The binder covered a surface built around an exposed β-strand on the penicillin-binding C-terminal domain-containing protein from Geobacteraceae. Hydrophobic side chains lined the strand, and the loops at either end mixed charged, polar and nonpolar residues. The binder was a minibinder of 87 residues. Nothing here was measured: both the structures and the outcomes are computed predictions.

Target sequence: MPRIAYPPERTIIVIDPDIPEANQLVFFEADNAGSTDIRWKLNGEVLPPGEQGRRWAPRPGKYDLALADNAGKVQDTVSFEVRGDVARHGDVTTRF

Starting binder sequence: DPPERVKSLTFTVDFEGRSYTVTAFLVRLPDGYYWFEFIIDNDDVDDEDELLELILQALEEAIENASEEFTDEEKQKILRGAKLALQ

Predicted structure:
Amino acid sequence: MPRIAYPPERTIIVIDPDIPEANQLVFFEADNAGSTDIRWKLNGEVLPPGEQGRRWAPRPGKYDLALADNAGKVQDTVSFEVRGDVARHGDVTTRF
Amino acid sequence: DPPERVKSLTFTVDFEGRSYTVTAFLVRLPDGYYWFEFIIDNDDVDDEDELLELILQALEEAIENASEEFTDEEKQKILRGAKLALQ
């Protein structure tokens, strides 16, 4: 049964504006996914497949993260929060 | 690559007649950076900001009491993270 291994329920992640964005990405992790195609959903938005959707540049806020199969059936959910401020160097240099 | 929790500290805070267990984590990031995470075992609080201030005050005391478990640098990284959480 697929489940969310990271972040755990009720995690509060504190980001630091002095750390470049590329150095403080959140990596969503799943256990027991096997060969099943999975999709991450964040606050209801389906993220890109593969590594692009798993690596997330955090912004302050409260989040519901879901792990879904390729039919859209939710397998697990967690809630987490991000506090702090966005990276200043990353915003100036690598903003897209 | 992925963030790695390298040290932790567990303590309790009393707020509005309830006891909250908090686990604070020092997390290693790529290229020698660190960030701070924590988990509160109860999230049903109407005034999260007041509870958070109490947690971060208790964290300062807990770090001082656990000085043998952390280097001065590690303590400063955790306390910086706590300060950022209040913003």

In the starting model, the binder's third strand lay alongside the target's strand, with binder F36 and F38 making backbone hydrogen bonds to target V14 and I12. Binder Y33 and W35 reached the region from target I13 to V26, while binder E37, I39 and D43 met the stretch from target Y6 to I13. The binder's first helix faced target K62, E81 and R83, and its second faced target V14 to D18. Each variant was made from, and compared with, the best design so far, called the incumbent. All edits were to the binder.

The first variant combined W35→I, E37→Y and D43→Q, and was predicted to weaken binding. The tryptophan had spread across target I13, I15, Q24 and V26, whereas isoleucine reached only Q24. Tyrosine stayed against target Y6 and I13 but lacked the glutamate's hydrogen bond to Y6, and glutamine traded a salt bridge with target R10 for a backbone hydrogen bond. Any of these losses could have mattered, and the starting design remained the incumbent.

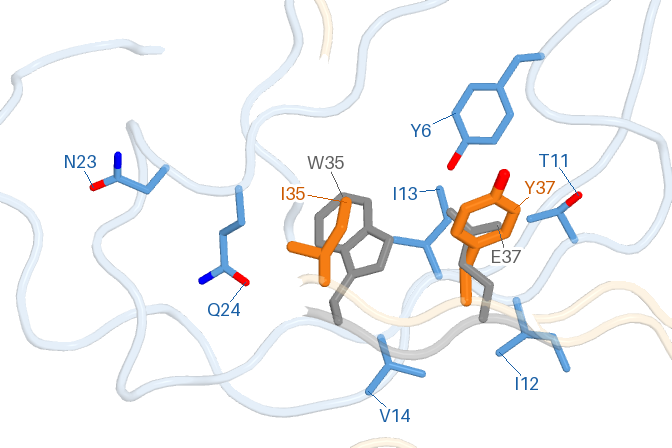
W35→I and E37→Y near target Y6, I13 and Q24, with old side chains in gray, new ones in orange and target residues in blue. Each close-up shows one of several predicted models, with close polar atoms joined by dashes; the text follows the consensus of the predictions, so the two can differ.

W35→R, made alone, was predicted to be beneficial. The arginine, on the binder's third strand, gave up contact with target I15 and V26 but still lay against I13, and it added a hydrogen bond to the backbone of target Q24. Its shape probably suited the site, with a hydrocarbon stem for the isoleucine and a hydrogen-donating tip for an exposed carbonyl. Although binder D49 lost its salt bridge with target R83, this variant became the incumbent.

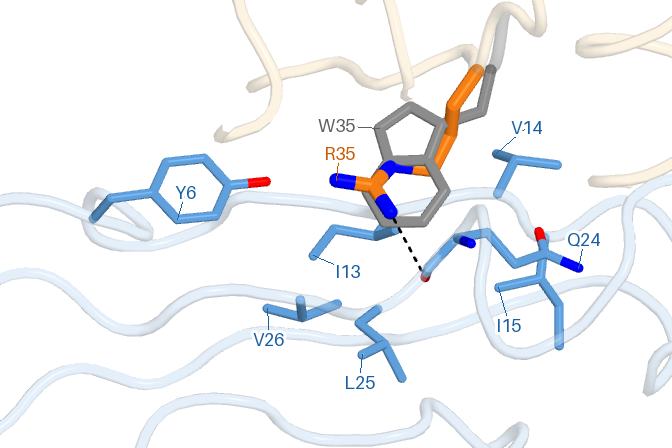
W35→R among target I13, I15, Q24 and V26.

Together, Y33→V and F36→W were predicted to destabilize the complex severely. The tyrosine had covered target I19, P20 and N23, but the short valine met only I19. Tryptophan preserved the backbone bond to target V14 while losing the phenylalanine's side-chain contact with it. Both strand edits thus reduced packing, and neither was kept.

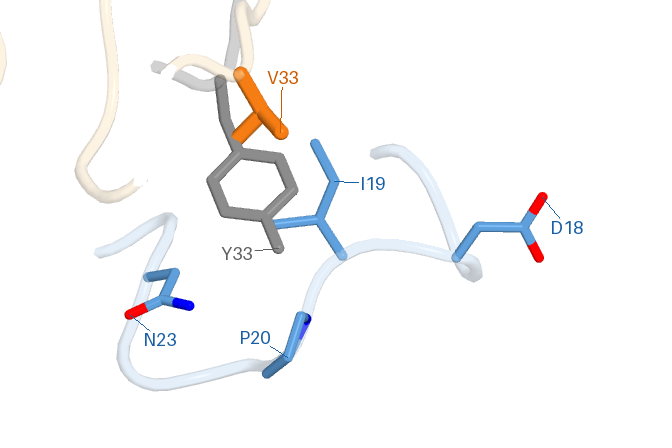
Y33→V beside target I19, P20 and N23.

A variant carrying L29→H, N42→I and L84→A was predicted to be strongly deleterious. Histidine, on the binder's second strand, exchanged contact with target I19 for contact and a backbone hydrogen bond with N23, while binder D31 lost its own bond to that residue. Residue 42 gained a backbone bond to target R10, but the helical alanine no longer reached target D16 and P17. Binder R35 and F38 also slipped from target I13 and V14, so lost packing may have outweighed the new bonds. The incumbent stood.

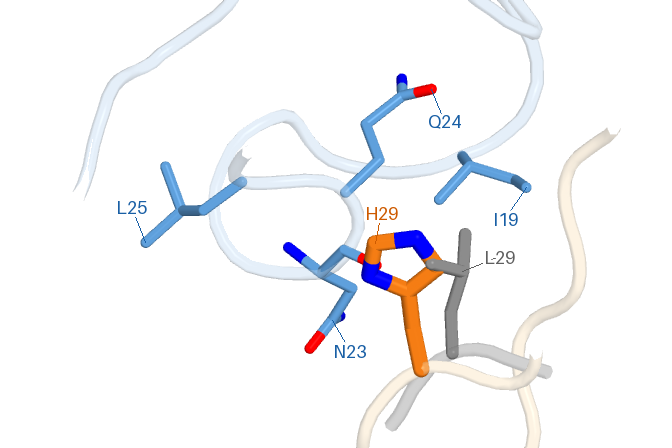
L29→H near target I19, N23 and Q24.

The edits P3→L, D31→E and G81→L were jointly predicted to strengthen binding. Leucine in the binder's N-terminal loop rested on target F27, as proline had, and the glutamate lay against target N23 in place of the aspartate's hydrogen bond. In the second helix, L81 supplied a side chain that reached target D16, where glycine had only grazed V14. Binder I40 also gained a backbone bond to target R10, and binder D49 recovered its salt bridge with target R83. The credit could not be divided, and all three edits were carried forward.

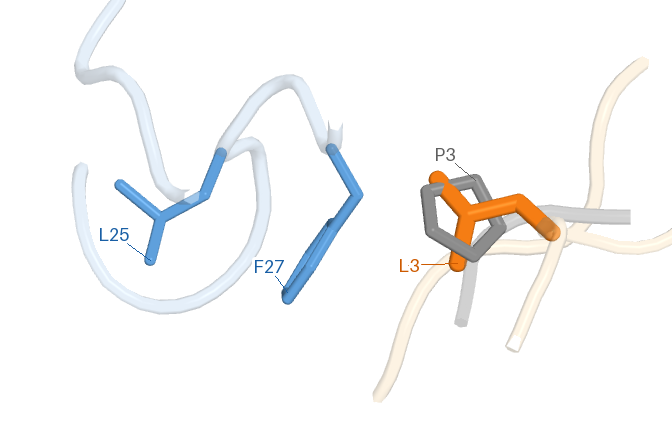
P3→L beside target L25 and F27.

Pairing Y33→K with R35→E was predicted to weaken binding greatly. The binder could no longer be placed reliably, so the new contacts were unknown. In the incumbent, Y33 had covered the target's I19 loop, and R35 had hydrogen-bonded to target Y6 and to the backbone of Q24 and L25. A glutamate cannot normally donate hydrogen bonds to carbonyls, which may partly explain the result. The pair was discarded.

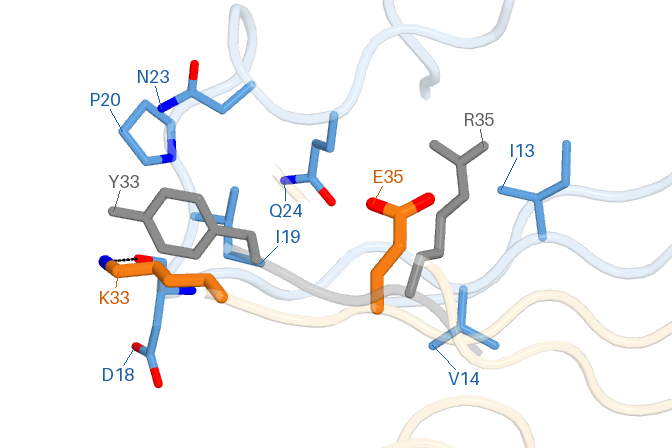
Y33→K and R35→E near target I13, I19, P20, N23 and Q24.

The single edit F36→S was predicted to destabilize the complex markedly. Serine kept the backbone hydrogen bond to target V14 but could not replace the ring that had rested against it. Farther along the strand, binder F38 and I39 lost contact with target I12 and R10. Backbone pairing apparently needed the support of a well-fitting side chain, and F36 was retained.

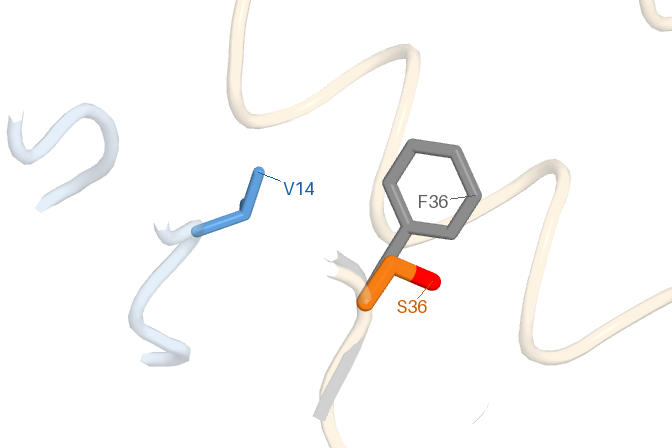
F36→S opposite target V14.

F38→L with E69→P was predicted to stabilize the complex. Leucine maintained both the backbone bond and the side-chain contact with target I12, although it no longer reached V14, and binder E48 lost its salt bridge with target K62. Loop residue 69 had no lasting contact with the target before or after. The contacts did not explain the gain, though proline might have stiffened the loop. Both edits passed into the new incumbent.

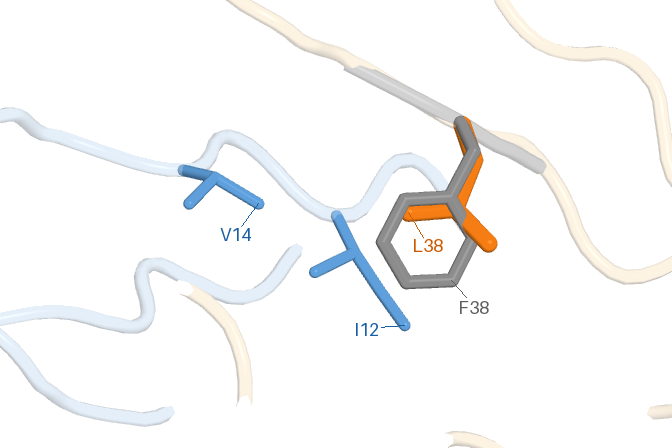
F38→L beside target I12 and V14.

For Y33→F, R35→P and I40→K, the predicted effect was highly deleterious. No dependable arrangement of the two proteins emerged. Proline was a plausible cause, since it removed the arginine's hydrogen bonds and generally disrupts β-strands. However, the lost tyrosine hydroxyl and the new positive charge near target R10 could also have contributed. None of the edits was adopted.

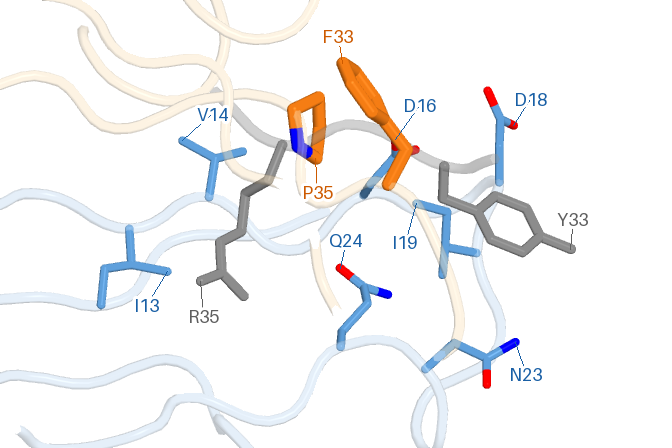
R35→P and Y33→F near target I13, I19, N23 and Q24.

E37→H and Q87→T together were predicted to weaken binding. Histidine still hydrogen-bonded to target Y6, but its other contact shifted from target I13 to T11. The binder's terminal residue had only brushed target D85, and threonine made no persistent contact. Binder K77 gained salt bridges with target D16 and D18, while binder E48 lost one with target R83. These mixed changes pointed to no clear cause, and the incumbent was unchanged.

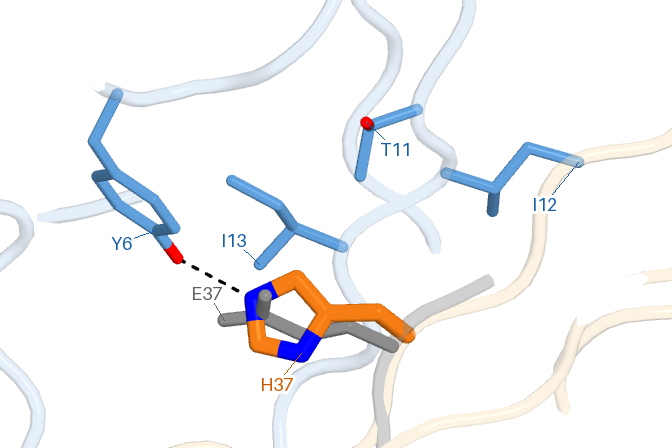
E37→H among target Y6, T11 and I13.

A large destabilization of the complex was predicted for R35→E with L52→F. The binder's position became too uncertain for contacts to be read. The variant had given up the arginine that bonded to the backbone of target Q24 and L25, and had put a bulkier ring where a helical leucine met target R83. Either edit might have been responsible, and both were dropped.

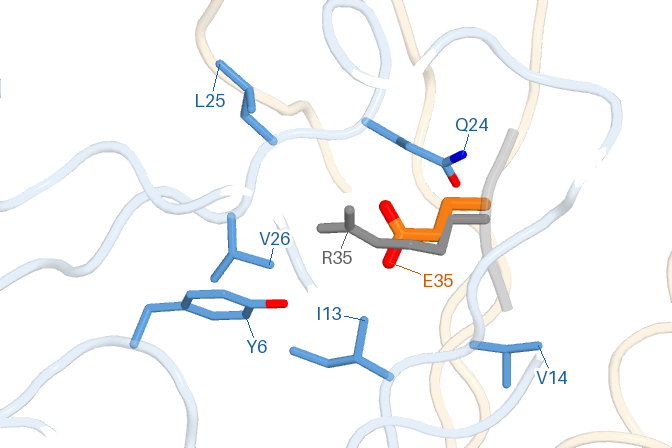
R35→E near target I13, Q24 and L25.

The combination of I40→Q and L81→V was predicted to weaken binding substantially. Binder I40 had lightly touched target R10 and I12, and glutamine kept only the slight contact with R10. Valine settled against target V14, which the leucine had merely skimmed. Binder I39 lost target T11, and several salt bridges were rearranged. The direct changes hardly accounted for so large an effect, although a polar residue at 40 may have unsettled the strand. The incumbent remained.

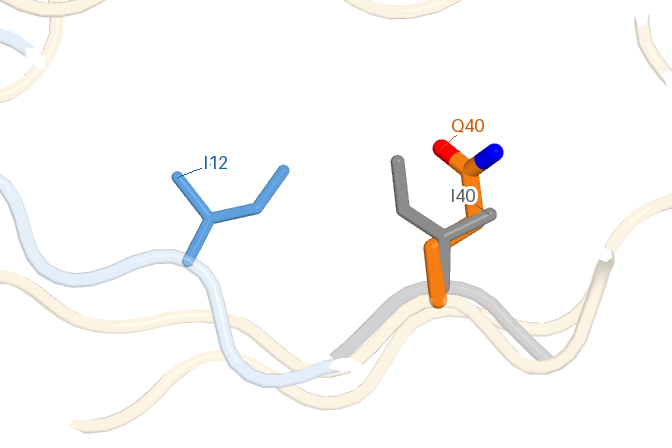
I40→Q near target I12.

L29→K, accompanied by the reversion R35→W, was predicted to be very deleterious. Lysine exchanged the leucine's contact with target Q24 for a hydrogen bond to the backbone of L25. Tryptophan covered target I13, Q24, L25 and V26 but lacked the arginine's bonds to the backbone, and binder L3 came away from target F27. The result agreed with the earlier preference for arginine, though the lysine may have shared the blame. R35 and L29 stayed.

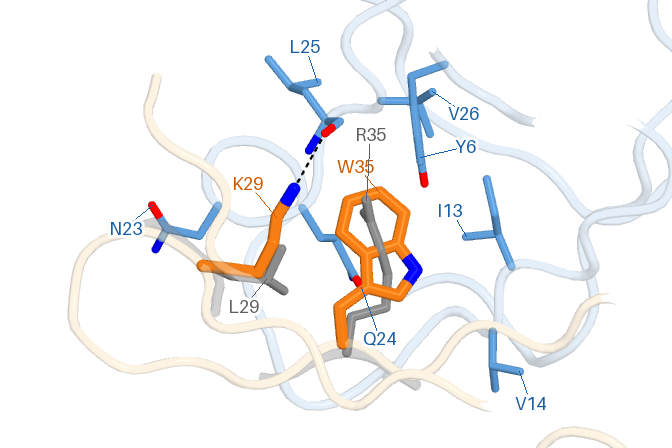
R35→W and L29→K among target I13, Q24, L25 and V26.

With E37→D, D43→T and A85→P, the complex was predicted to be destabilized considerably. The shorter aspartate still bonded to target Y6 but met T11 instead of I13, and threonine replaced the salt bridge to target R10 with a backbone bond. Proline, which has no amide hydrogen and fits poorly in helices, lost the alanine's contact with target V14 and its backbone bond to target R83. The damage seemed to be spread over several sites, and the variant was set aside.

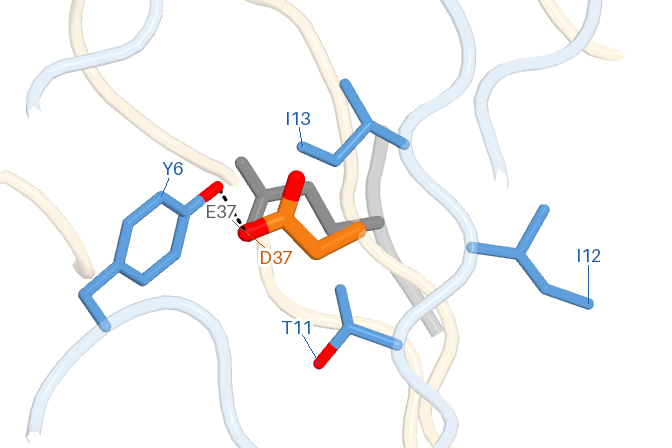
E37→D among target Y6, T11 and I13.

The set L3→I, R35→E and L84→M was predicted to weaken binding sharply. The modelled complex was too uncertain to interpret. The edits at 3 and 84, which had faced target F27 and D16, were chemically mild, so suspicion fell on the charge reversal at 35, although it was not isolated. The incumbent was retained.

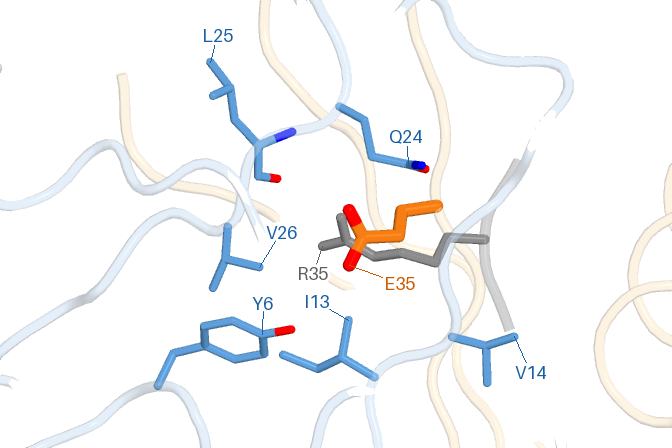
R35→E beside target Y6, I13, Q24 and L25.

R35→E, this time with R80→A and L81→V, was predicted to be severely deleterious. The glutamate made only glancing contact with target Y6, I13, V14 and Q24, and the arginine's hydrogen bonds were gone. Alanine removed the salt bridge to target D16, while valine rested against target V14 and D16. Binder F36, E37 and L38 lost side-chain contact with target V14, I13 and I12, respectively, suggesting that the paired strands had loosened. Nothing was carried forward.

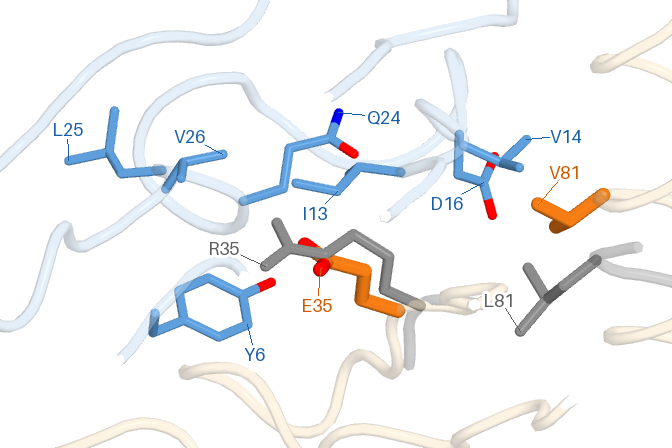
R35→E and L81→V near target I13, V14, D16 and Q24.

Three adjacent edits, E37→K, L38→S and I39→L, were predicted to destabilize the complex greatly. The binder had no well-defined placement. The original residues had bonded to target Y6, paired with I12, and covered P8, R10 and T11. Reversing a charge, removing a hydrophobic side chain and changing a branched shape all at once probably disturbed this part of the strand. The incumbent held.

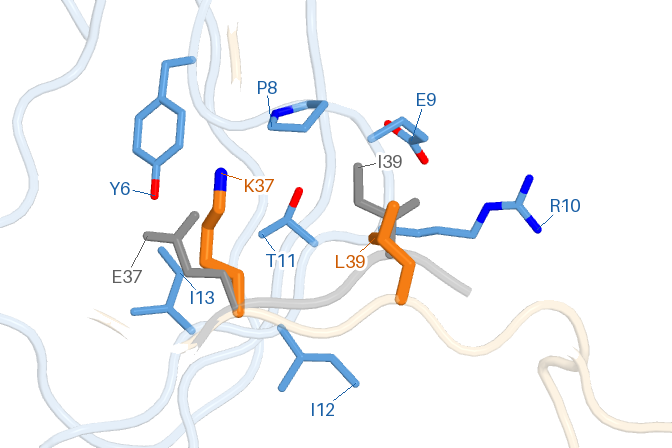
E37→K and I39→L near target Y6, P8, R10, T11 and I12.

A major weakening of binding was predicted for Y33→S, F36→I and R80→H. Serine, like valine before it, reached target I19 but neither P20 nor N23. Isoleucine kept the backbone bond to target V14 without the side-chain contact, as tryptophan and serine had, which suggested that phenylalanine's particular shape mattered there. Histidine formed no salt bridge with target D16. These edits were not kept.

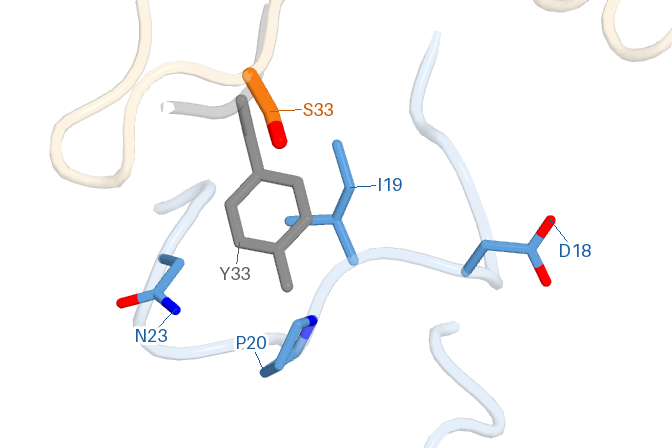
Y33→S beside target I19, P20 and N23.

On its own, R35→L was predicted to be strongly deleterious. Leucine still lay against target I13 but could not hydrogen-bond to the backbone of Q24 and L25. Binder L3, E37 and L38 also lost packing against target F27, I13 and I12, and new salt bridges to target K62 and D18 did not compensate. Hydrophobic contact with I13 therefore seemed insufficient without the arginine's polar tip, and R35 was kept.

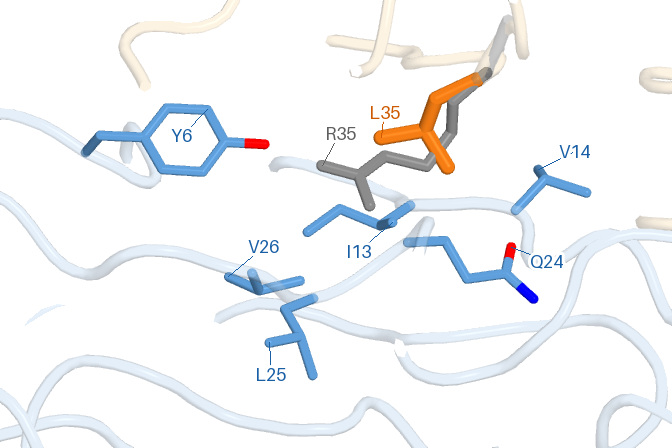
R35→L among target I13, Q24 and L25.

The best design overall carried P3→L, D31→E, W35→R, F38→L, E69→P and G81→L. It was predicted to bind much more strongly than the starting design, and its interface was modelled with confidence.

Final binder sequence: DPLERVKSLTFTVDFEGRSYTVTAFLVRLPEGYYRFELIIDNDDVDDEDELLELILQALEEAIENASEPFTDEEKQKILRLAKLALQ

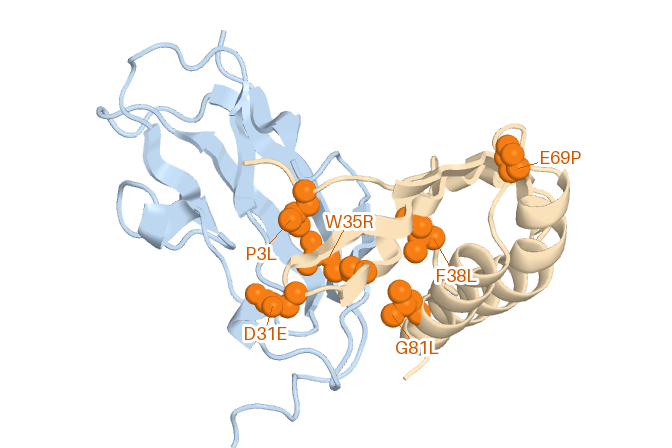
The whole final complex, with the target in pale blue, the binder in pale orange and the side chains that differ from the start as orange spheres.

For this target, the predictions favored a binder strand paired with target I12 and V14 and supported by closely fitting side chains. The firmest evidence came from single edits at binder positions 35 and 36. Position 35 favored arginine, which could lie along target I13 while hydrogen-bonding to the backbone of Q24 and L25. Position 36 favored phenylalanine against target V14, and every replacement tried lost that side-chain contact.

The other preferences rested on combined edits and were less certain. They were tyrosine at binder position 33 over target I19, P20 and N23, glutamate at 37 between target Y6 and I13, and hydrophobic residues at 38 to 40, with leucine acceptable at 38. Around this core, the favored design kept leucines at 3 and 29 against target F27 and Q24, D43 opposite target R10, R80 opposite target D16, and acidic residues and A85 near target R83.

The predictions argued against acidic, purely hydrophobic or proline residues at binder position 35, and against small side chains at 33 and 36. They also discouraged trading packing along the strand for peripheral salt bridges, since those to target K62 and D18 repeatedly appeared in variants expected to bind much more weakly.